The target was the small ribosomal subunit protein uS8m from Acanthamoeba castellanii, a component of the mitochondrial ribosome. The binding site lay mainly on its strands and adjoining loops, where exposed hydrophobic side chains sat among positively charged ones.

Target sequence: MSLLSNMISIVKVGYNARHLQVIVQNSKLCINVLSVLYKLGYIRGFIIKDQKNITILLKYINNKPAVRNIAVISTPGRRTYLKHKKLEKFLTKKDSGFLILSTSKGILTDEESNMFKIGGEALLKIN

Starting sequence of the 82-residue minibinder: GPITLEDLRRAKTVEERLDAFERLLREGDPEALIALAEAMRSDPRMEERWEEFKRKGLLQPGPDILDVADDIEEAAREALRR

Predicted complex (target, then binder):
Amino acid sequence: MSLLSNMISIVKVGYNARHLQVIVQNSKLCINVLSVLYKLGYIRGFIIKDQKNITILLKYINNKPAVRNIAVISTPGRRTYLKHKKLEKFLTKKDSGFLILSTSKGILTDEESNMFKIGGEALLKIN
Amino acid sequence: GPITLEDLRRAKTVEERLDAFERLLREGDPEALIALAEAMRSDPRMEERWEEFKRKGLLQPGPDILDVADDIEEAAREALRR
Repeated sequence: MSLLSNMISIVKVGYNARHLQVIVQNSKLCINVLSVLYKLGYIRGFIIKDQKNITILLKYINNKPAVRNIAVISTPGRRTYLKHKKLEKFLTKKDSGFLILSTSKGILTDEESNMFKIGGEALLKIN
Repeated sequence: GPITLEDLRRAKTVEERLDAFERLLREGDPEALIALAEAMRSDPRMEERWEEFKRKGLLQPGPDILDVADDIEEAAREALRR
């Protein structure tokens, strides 16, 4: 299981338990994904004290988790790539949630990736 | 005994203060969390410490101290309702 998949699992468990924080393994990919999650308003922030761990500050709105659901899409055993045209189709669907992609321009949302007219590896779907 | 805001205030280094903050979030009872949230809102030394965490890159990407204080207080008050 990838470090990203582990992080998402830990975050989901932490939200279900109503914790204020969870601890995950440090990786550059995870830090970049967390930065996007922060910009989207799904976490409060994160603490990096060392090279081993990241502490994620979980976010609640009106006593409910800020995120309803997060699903890992692309895995090491089955990579999932989306071309720009597929992203345009996804964005026309109402209430489809958000995608987070790994692209040549970094970790981006589906809207950002569409704005740059690029595709990438679909990492997460967030509803 | 249980961890309290005074444990955070007595800490001498930025690392010890951050450890105490994390322990409060993990282990603090509702009263300790309410006291922490109030200090984060009103105590200039807490704001200085929060900004130090941000300047040293320990707290990323730099959440607003007031937003975190609100989260902490809401969690504490929800726990008291049970």

All structures and binding effects described here were predicted by computation, and none was measured experimentally. In the starting model, binder helix 2 lay against target L20, Q21, I47, K49 and T55, a binder loop ran alongside target F46 to I48, and helix 5 reached target L20, R44 and N63. Each trial introduced one mutation into the parent sequence, meaning the best binder design up to that point.

Trial 1 changed L to E at position 58, a loop residue whose backbone was hydrogen-bonded to that of target I48. The predicted consequence was much worse binding. No reliable pose was obtained. Glutamate can form the same backbone bond, so the leucine side chain may have been needed to hold the loop in shape.

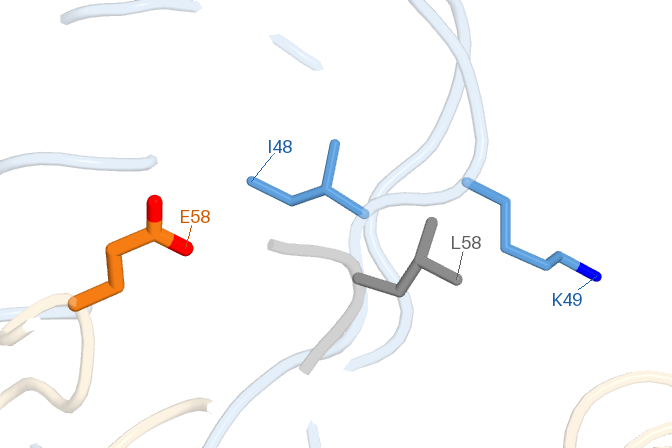
L to E at position 58, overlaid on the parent's pose, with the old side chain in gray, the new one in orange and target I48 and K49 in blue. Dashes in these pictures mark polar contacts in a single prediction; a bond that most other predictions lack is treated as absent in the text.

Trial 2 changed L to M at position 25 in helix 2, where leucine rested against target L20 and Q21. In this mutant, computed binding was essentially preserved, and the parent sequence was retained. Methionine kept those contacts and also reached target L57, a gain perhaps offset by the cost of ordering a more flexible side chain.

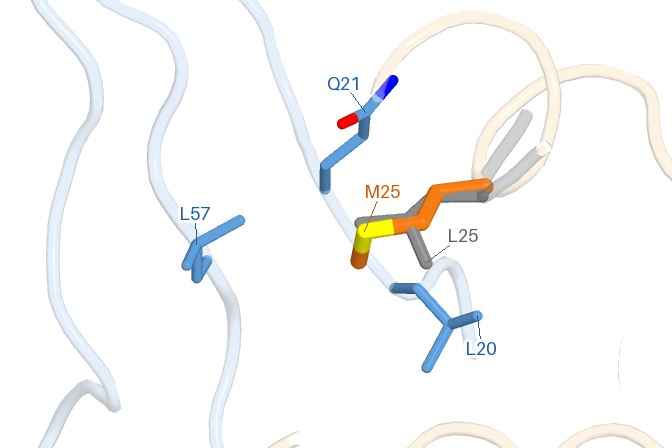
L to M at position 25, with target L20, Q21 and L57.

Trial 3 changed L to P at position 58, the loop residue paired through its backbone with target I48. The predicted verdict was strongly destabilizing for binding. The binder could not be placed with confidence. Proline lacks an amide hydrogen and restricts the backbone, so it may, like glutamate, have disturbed the loop conformation that leucine supported.

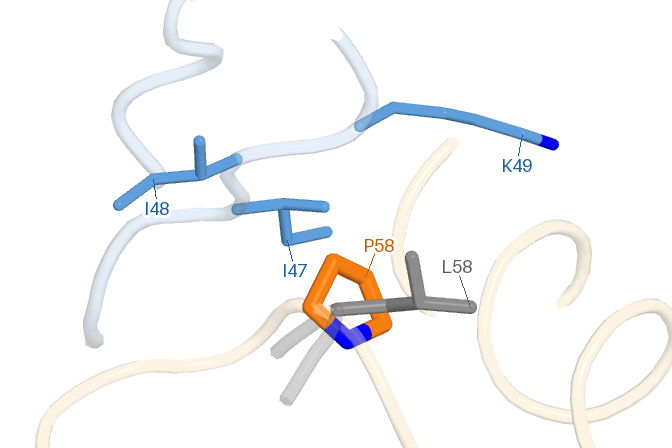
L to P at position 58, with target I47, I48 and K49.

Trial 4 changed L to R at position 33 in helix 3, where leucine only grazed target L20. The variant was expected to bind far less avidly than the parent sequence. Its position on the target was uncertain. So marginal a contact did not explain the loss, although a charged side chain might have disrupted the binder's own hydrophobic packing.

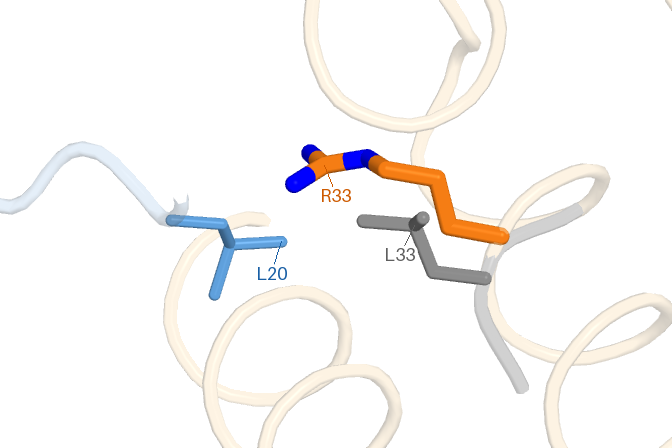
L to R at position 33, with target L20.

Trial 5 changed E to S at position 22 in helix 2. The glutamate lay against target I47, K49 and T55, forming a salt bridge with K49, a hydrogen bond to T55 and, through its backbone, another to target Q21. Modelled binding worsened as a result. No dependable pose emerged, but serine was plausibly too short to cover this stretch of the target.

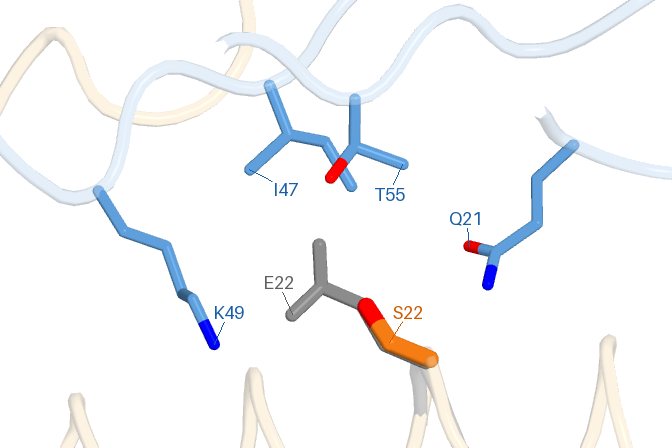
E to S at position 22, with target Q21, I47, K49 and T55.

Trial 6 changed L to T at position 59, a loop residue in contact with target I47. The mutant's predicted binding was diminished. Its contacts could not be assigned reliably. Threonine, being smaller and more polar, was probably a poorer partner for the target's hydrophobic isoleucine.

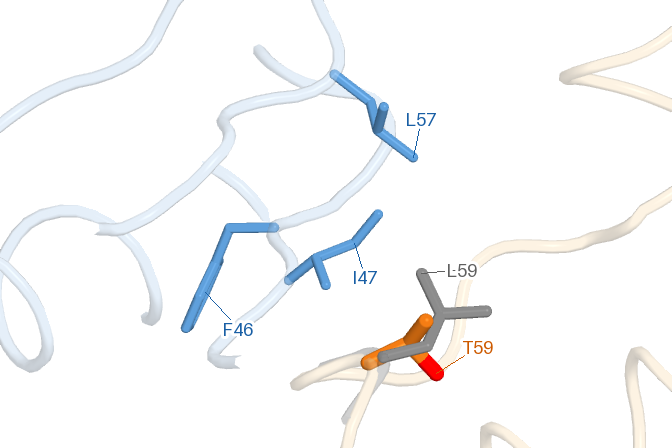
L to T at position 59, with target F46, I47 and L57.

Trial 7 changed L to W at position 18 in helix 2, where leucine nestled against target I47 and K49. The change was computed to be highly destabilizing for binding. The model gave no trustworthy arrangement of the complex, possibly because the indole ring could not fit a space suited to leucine.

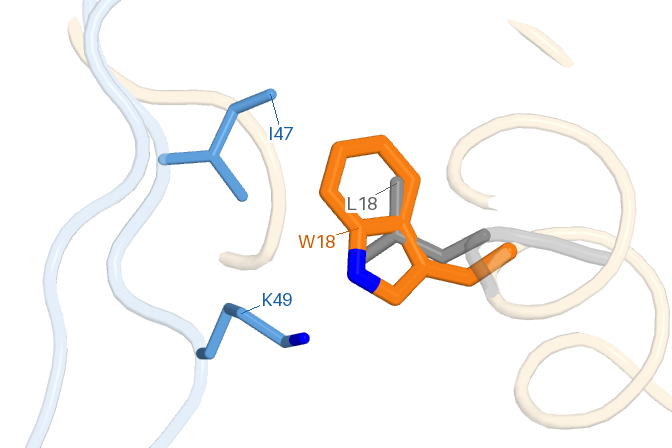
L to W at position 18, with target I47 and K49.

Trial 8 changed L to F at position 59, where the loop leucine leaned on target I47. The variant was predicted to bind about as well as the parent sequence and was not carried forward. Phenylalanine still met target I47, while binder L58 gained contact with target K49 and binder L25 lost contact with target L20. Taken with the threonine result, this suggested that the position needed hydrophobic bulk more than an exact shape.

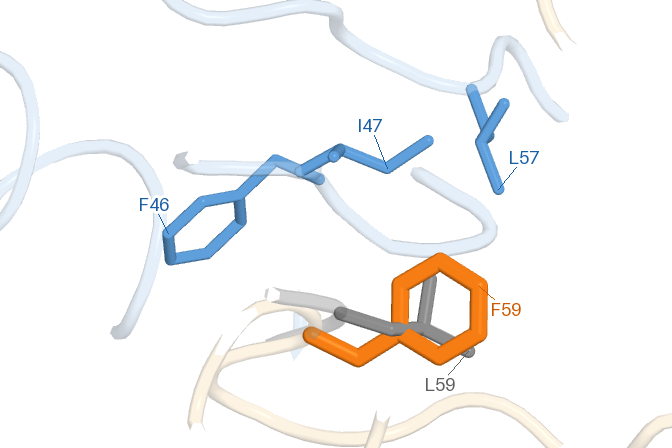
L to F at position 59, with target F46, I47 and L57.

Trial 9 changed R to G at position 26 in helix 2, where arginine made only glancing contact with target Q21. Predicted binding improved, and the mutation entered the parent sequence. Glycine was likewise at the fringe of target Q21, so the contacts offered no explanation. Removing a positive charge near a basic target surface may have helped.

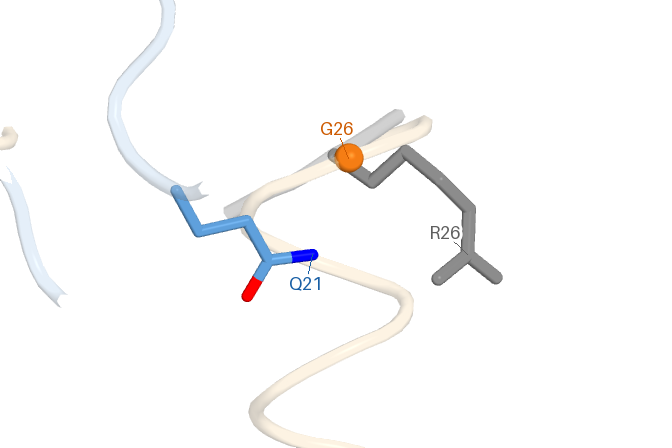
R to G at position 26, with target Q21.

Trial 10 changed D to M at position 71 in helix 5, where aspartate formed a salt bridge with target R44. In this mutant, modelled binding was greatly diminished. No bound arrangement could be trusted. Methionine is uncharged and presumably left the target arginine without an important partner.

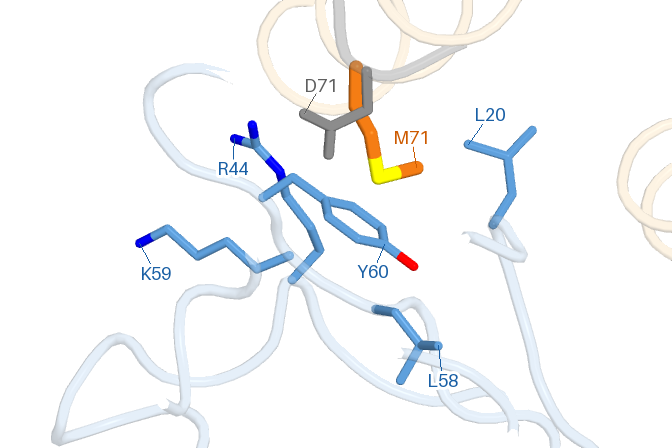
D to M at position 71, with target L20, R44, L58, K59 and Y60.

Trial 11 changed L to S at position 18, the helix 2 residue lying against target I47 and K49. The computed verdict was strongly destabilizing for binding. Serine still touched target K49 but no longer reached I47, and binder L58 picked up a contact with target K49. Lost hydrophobic cover was the likely cause, and together with tryptophan this pointed to a narrow size requirement.

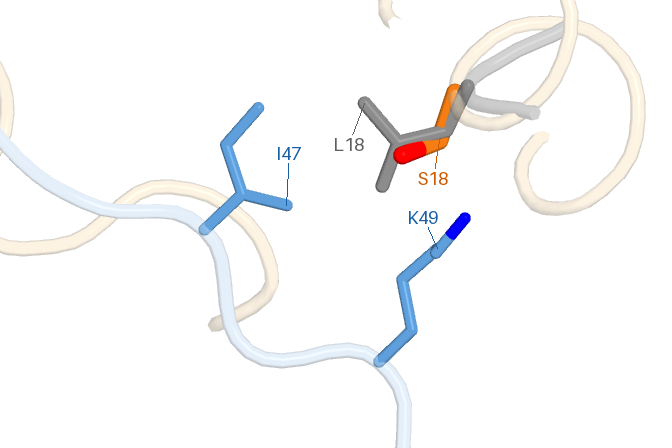
L to S at position 18, with target I47 and K49.

Trial 12 changed V to D at position 68 in helix 5, where valine sat against target R44. The variant was expected to bind much less avidly than the parent sequence. Its pose was unreliable. Although aspartate can pair with arginine, here it probably removed useful nonpolar packing and crowded negative charge beside binder D67 and D71.

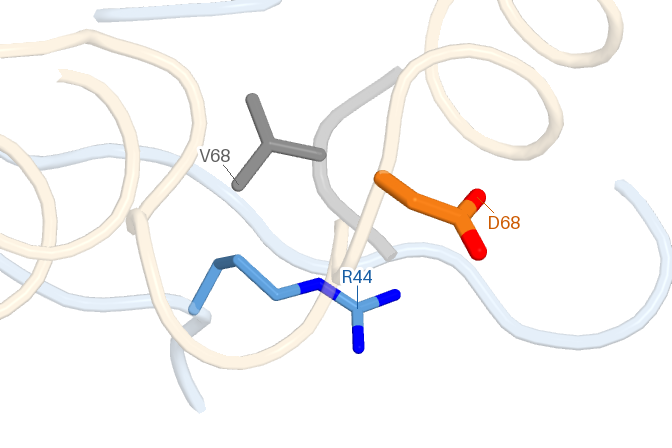
V to D at position 68, overlaid on the parent's pose, with target R44.

Trial 13 changed D to W at position 67 in helix 5, where aspartate both touched target R44 and formed a salt bridge with it. The predicted consequence was worse binding. Tryptophan stayed in contact with the arginine, but the salt bridge was gone, suggesting that a larger surface could not replace the charge pair.

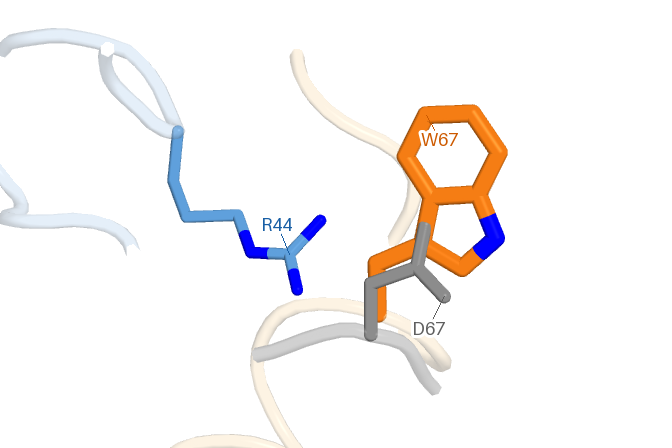
D to W at position 67, with target R44.

Trial 14 changed D to E at position 71, a helix 5 salt-bridge partner of target R44. The mutant's computed binding was sharply diminished. The model did not settle on a credible complex. Because glutamate kept the charge yet fared poorly, as methionine had, the position seemed to require the short reach of aspartate.

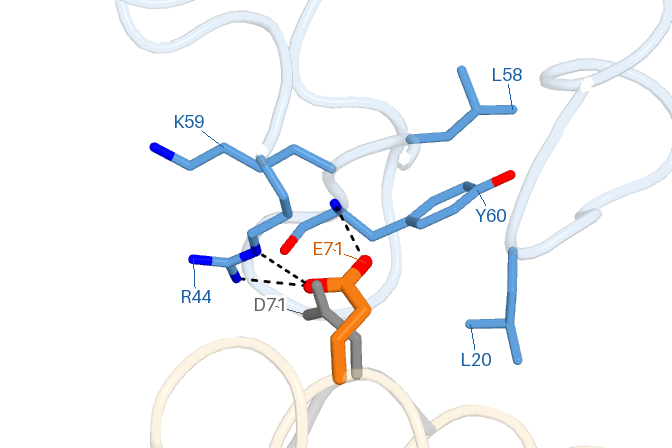
D to E at position 71, with target L20, R44, L58, K59 and Y60.

Trial 15 changed A to I at position 75 in helix 5, where alanine touched target L20. The change was predicted to be strongly stabilizing for binding, and it joined G26 in the parent sequence. Isoleucine kept the contact with target L20 and extended to R18 and Y60, while binder E78 gained a salt bridge with target R18. The larger side chain probably filled space that alanine had left open between the target's leucine, its tyrosine ring and the nonpolar stem of its arginine.

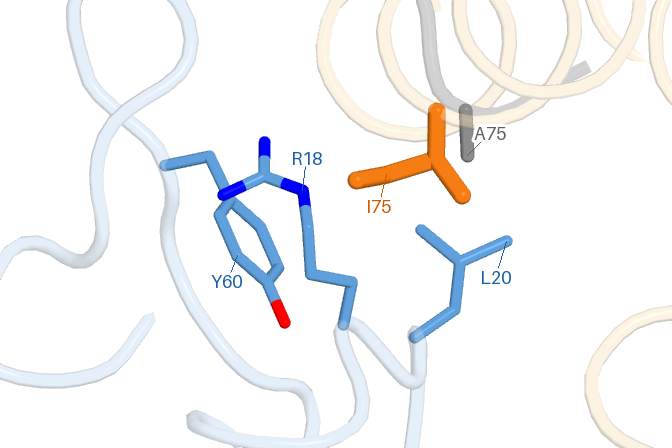
A to I at position 75, with target R18, L20 and Y60.

Trial 16 changed L to F at position 18, where the helix 2 leucine spanned target I47 and K49. The variant was predicted to bind far less avidly than the parent sequence. Phenylalanine kept target I47 but lost K49, and packing was also lost between binder F21 and target I47 and between binder E22 and target T55. The rigid ring may have displaced the helix, consistent with a fit that neither tryptophan nor serine had reproduced.

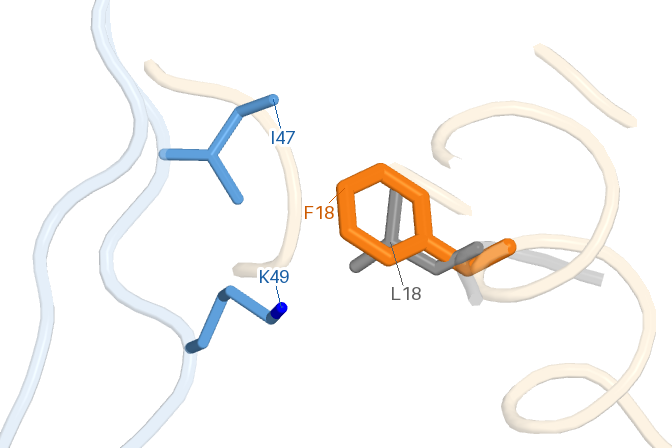
L to F at position 18, with target I47 and K49.

Trial 17 changed I to L at position 72 in helix 5, where isoleucine abutted target L20. Computed binding worsened. Leucine maintained that contact, but binder R82 now lay close to the like-charged target R18. Repulsion, or a subtle packing change from the different branching, could have accounted for the loss.

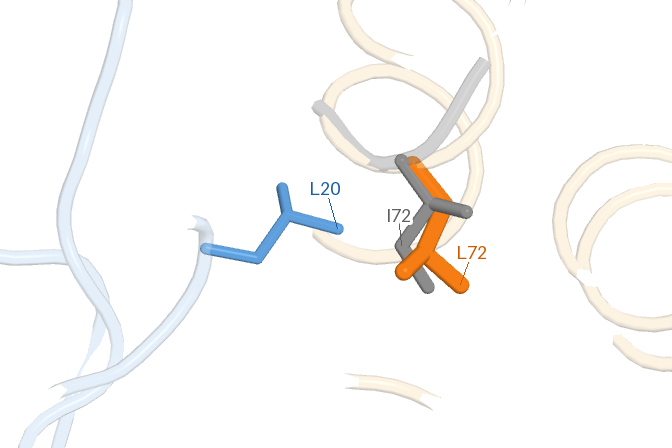
I to L at position 72, with target L20.

Trial 18 changed P to V at position 63, a loop residue resting on target R44. In this mutant, predicted binding was enhanced, and V63 was carried forward with G26 and I75. Valine contacted target Y38 as well as R44. Binder Q60 gained packing against target Y38 and G45, as did binder L58 against target K49. In exchange, binder E22 and L59 lost contact with target I47, and the backbone-to-backbone hydrogen bond between binder Q60 and target F46 disappeared. Releasing the proline constraint may have let the loop settle more favorably toward the target's tyrosine.

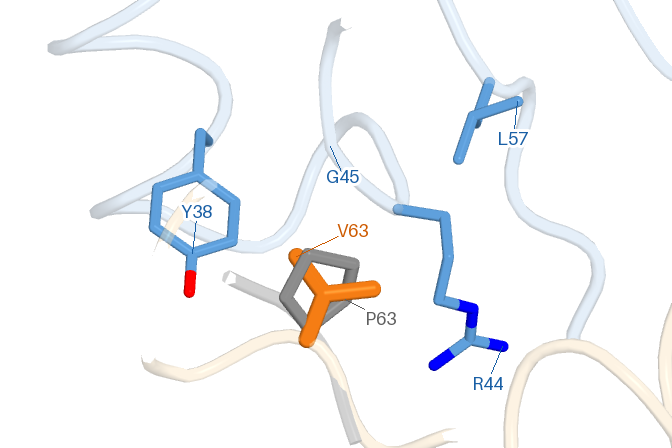
P to V at position 63, with target Y38, R44, G45 and L57.

Trial 19 changed E to L at position 22 in helix 2. The glutamate lay against target K49 and T55, with a salt bridge to the former, a hydrogen bond to the latter and a backbone hydrogen bond to target Q21. The computed verdict was roughly neutral for binding, and the parent sequence stood. Leucine kept the backbone bond and the packing against target T55 but gave up the other interactions. Elsewhere, binder L59 regained target I47, binder L58 lost its backbone bond to target I48, and binder R82 approached the like-charged target R18. Since serine had fared worse, side-chain bulk appeared to matter more here than charge.

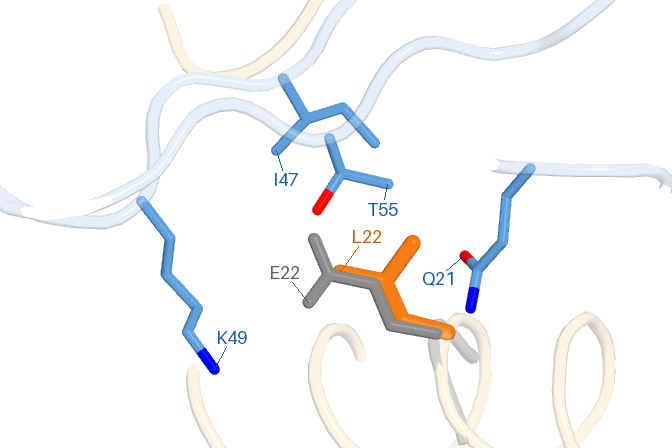
E to L at position 22, with target Q21, I47, K49 and T55.

The best design overall was that of trial 18, which combined R to G at position 26, P to V at position 63 and A to I at position 75. It was predicted to bind far better than the starting design, and its interface was modelled with confidence.

Final sequence: GPITLEDLRRAKTVEERLDAFERLLGEGDPEALIALAEAMRSDPRMEERWEEFKRKGLLQPGVDILDVADDIEEIAREALRR

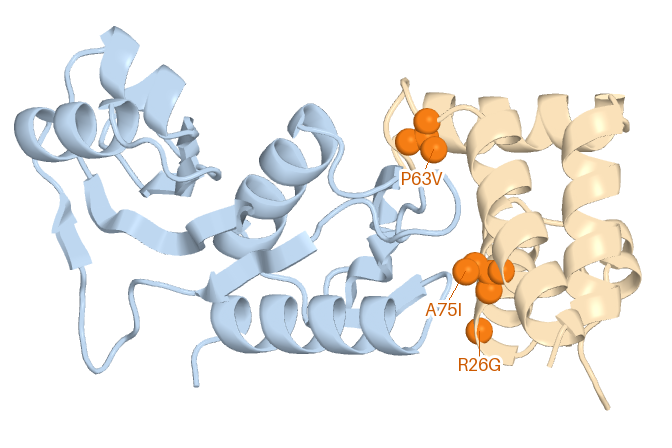
The whole final complex, with the target in pale blue, the binder in pale orange and the side chains that differ from the start as orange spheres.

Taken together, the predictions favored a binder that covered the target's hydrophobic patches with closely fitting side chains and met its basic residues with well-placed acids. Around target R44, they favored aspartate at binder positions 67 and 71, with nonpolar valine at 68. Around target L20, they favored isoleucine at binder positions 72 and 75, the latter reaching target R18 and Y60 and giving the largest predicted gain, while leucine or methionine served at binder position 25. Against target I47 and K49, binder position 18 did best with leucine, and nearby position 22 accepted either glutamate or leucine. In the binder loop, the preferred residues were leucine at 58, a large hydrophobic residue at 59 and valine at 63.

The predictions argued against aromatic or small polar residues at binder position 18, small polar residues at 22 and 59, glutamate or proline at 58, and arginine at the peripheral positions 26 and 33. They also disfavored adding an acid at 68 or trading the acid at 67 or 71 for hydrophobic bulk. Even the conservative changes of D to E at position 71 and I to L at position 72 weakened predicted binding, so side-chain length and branching appeared to matter to this target alongside charge and hydrophobicity.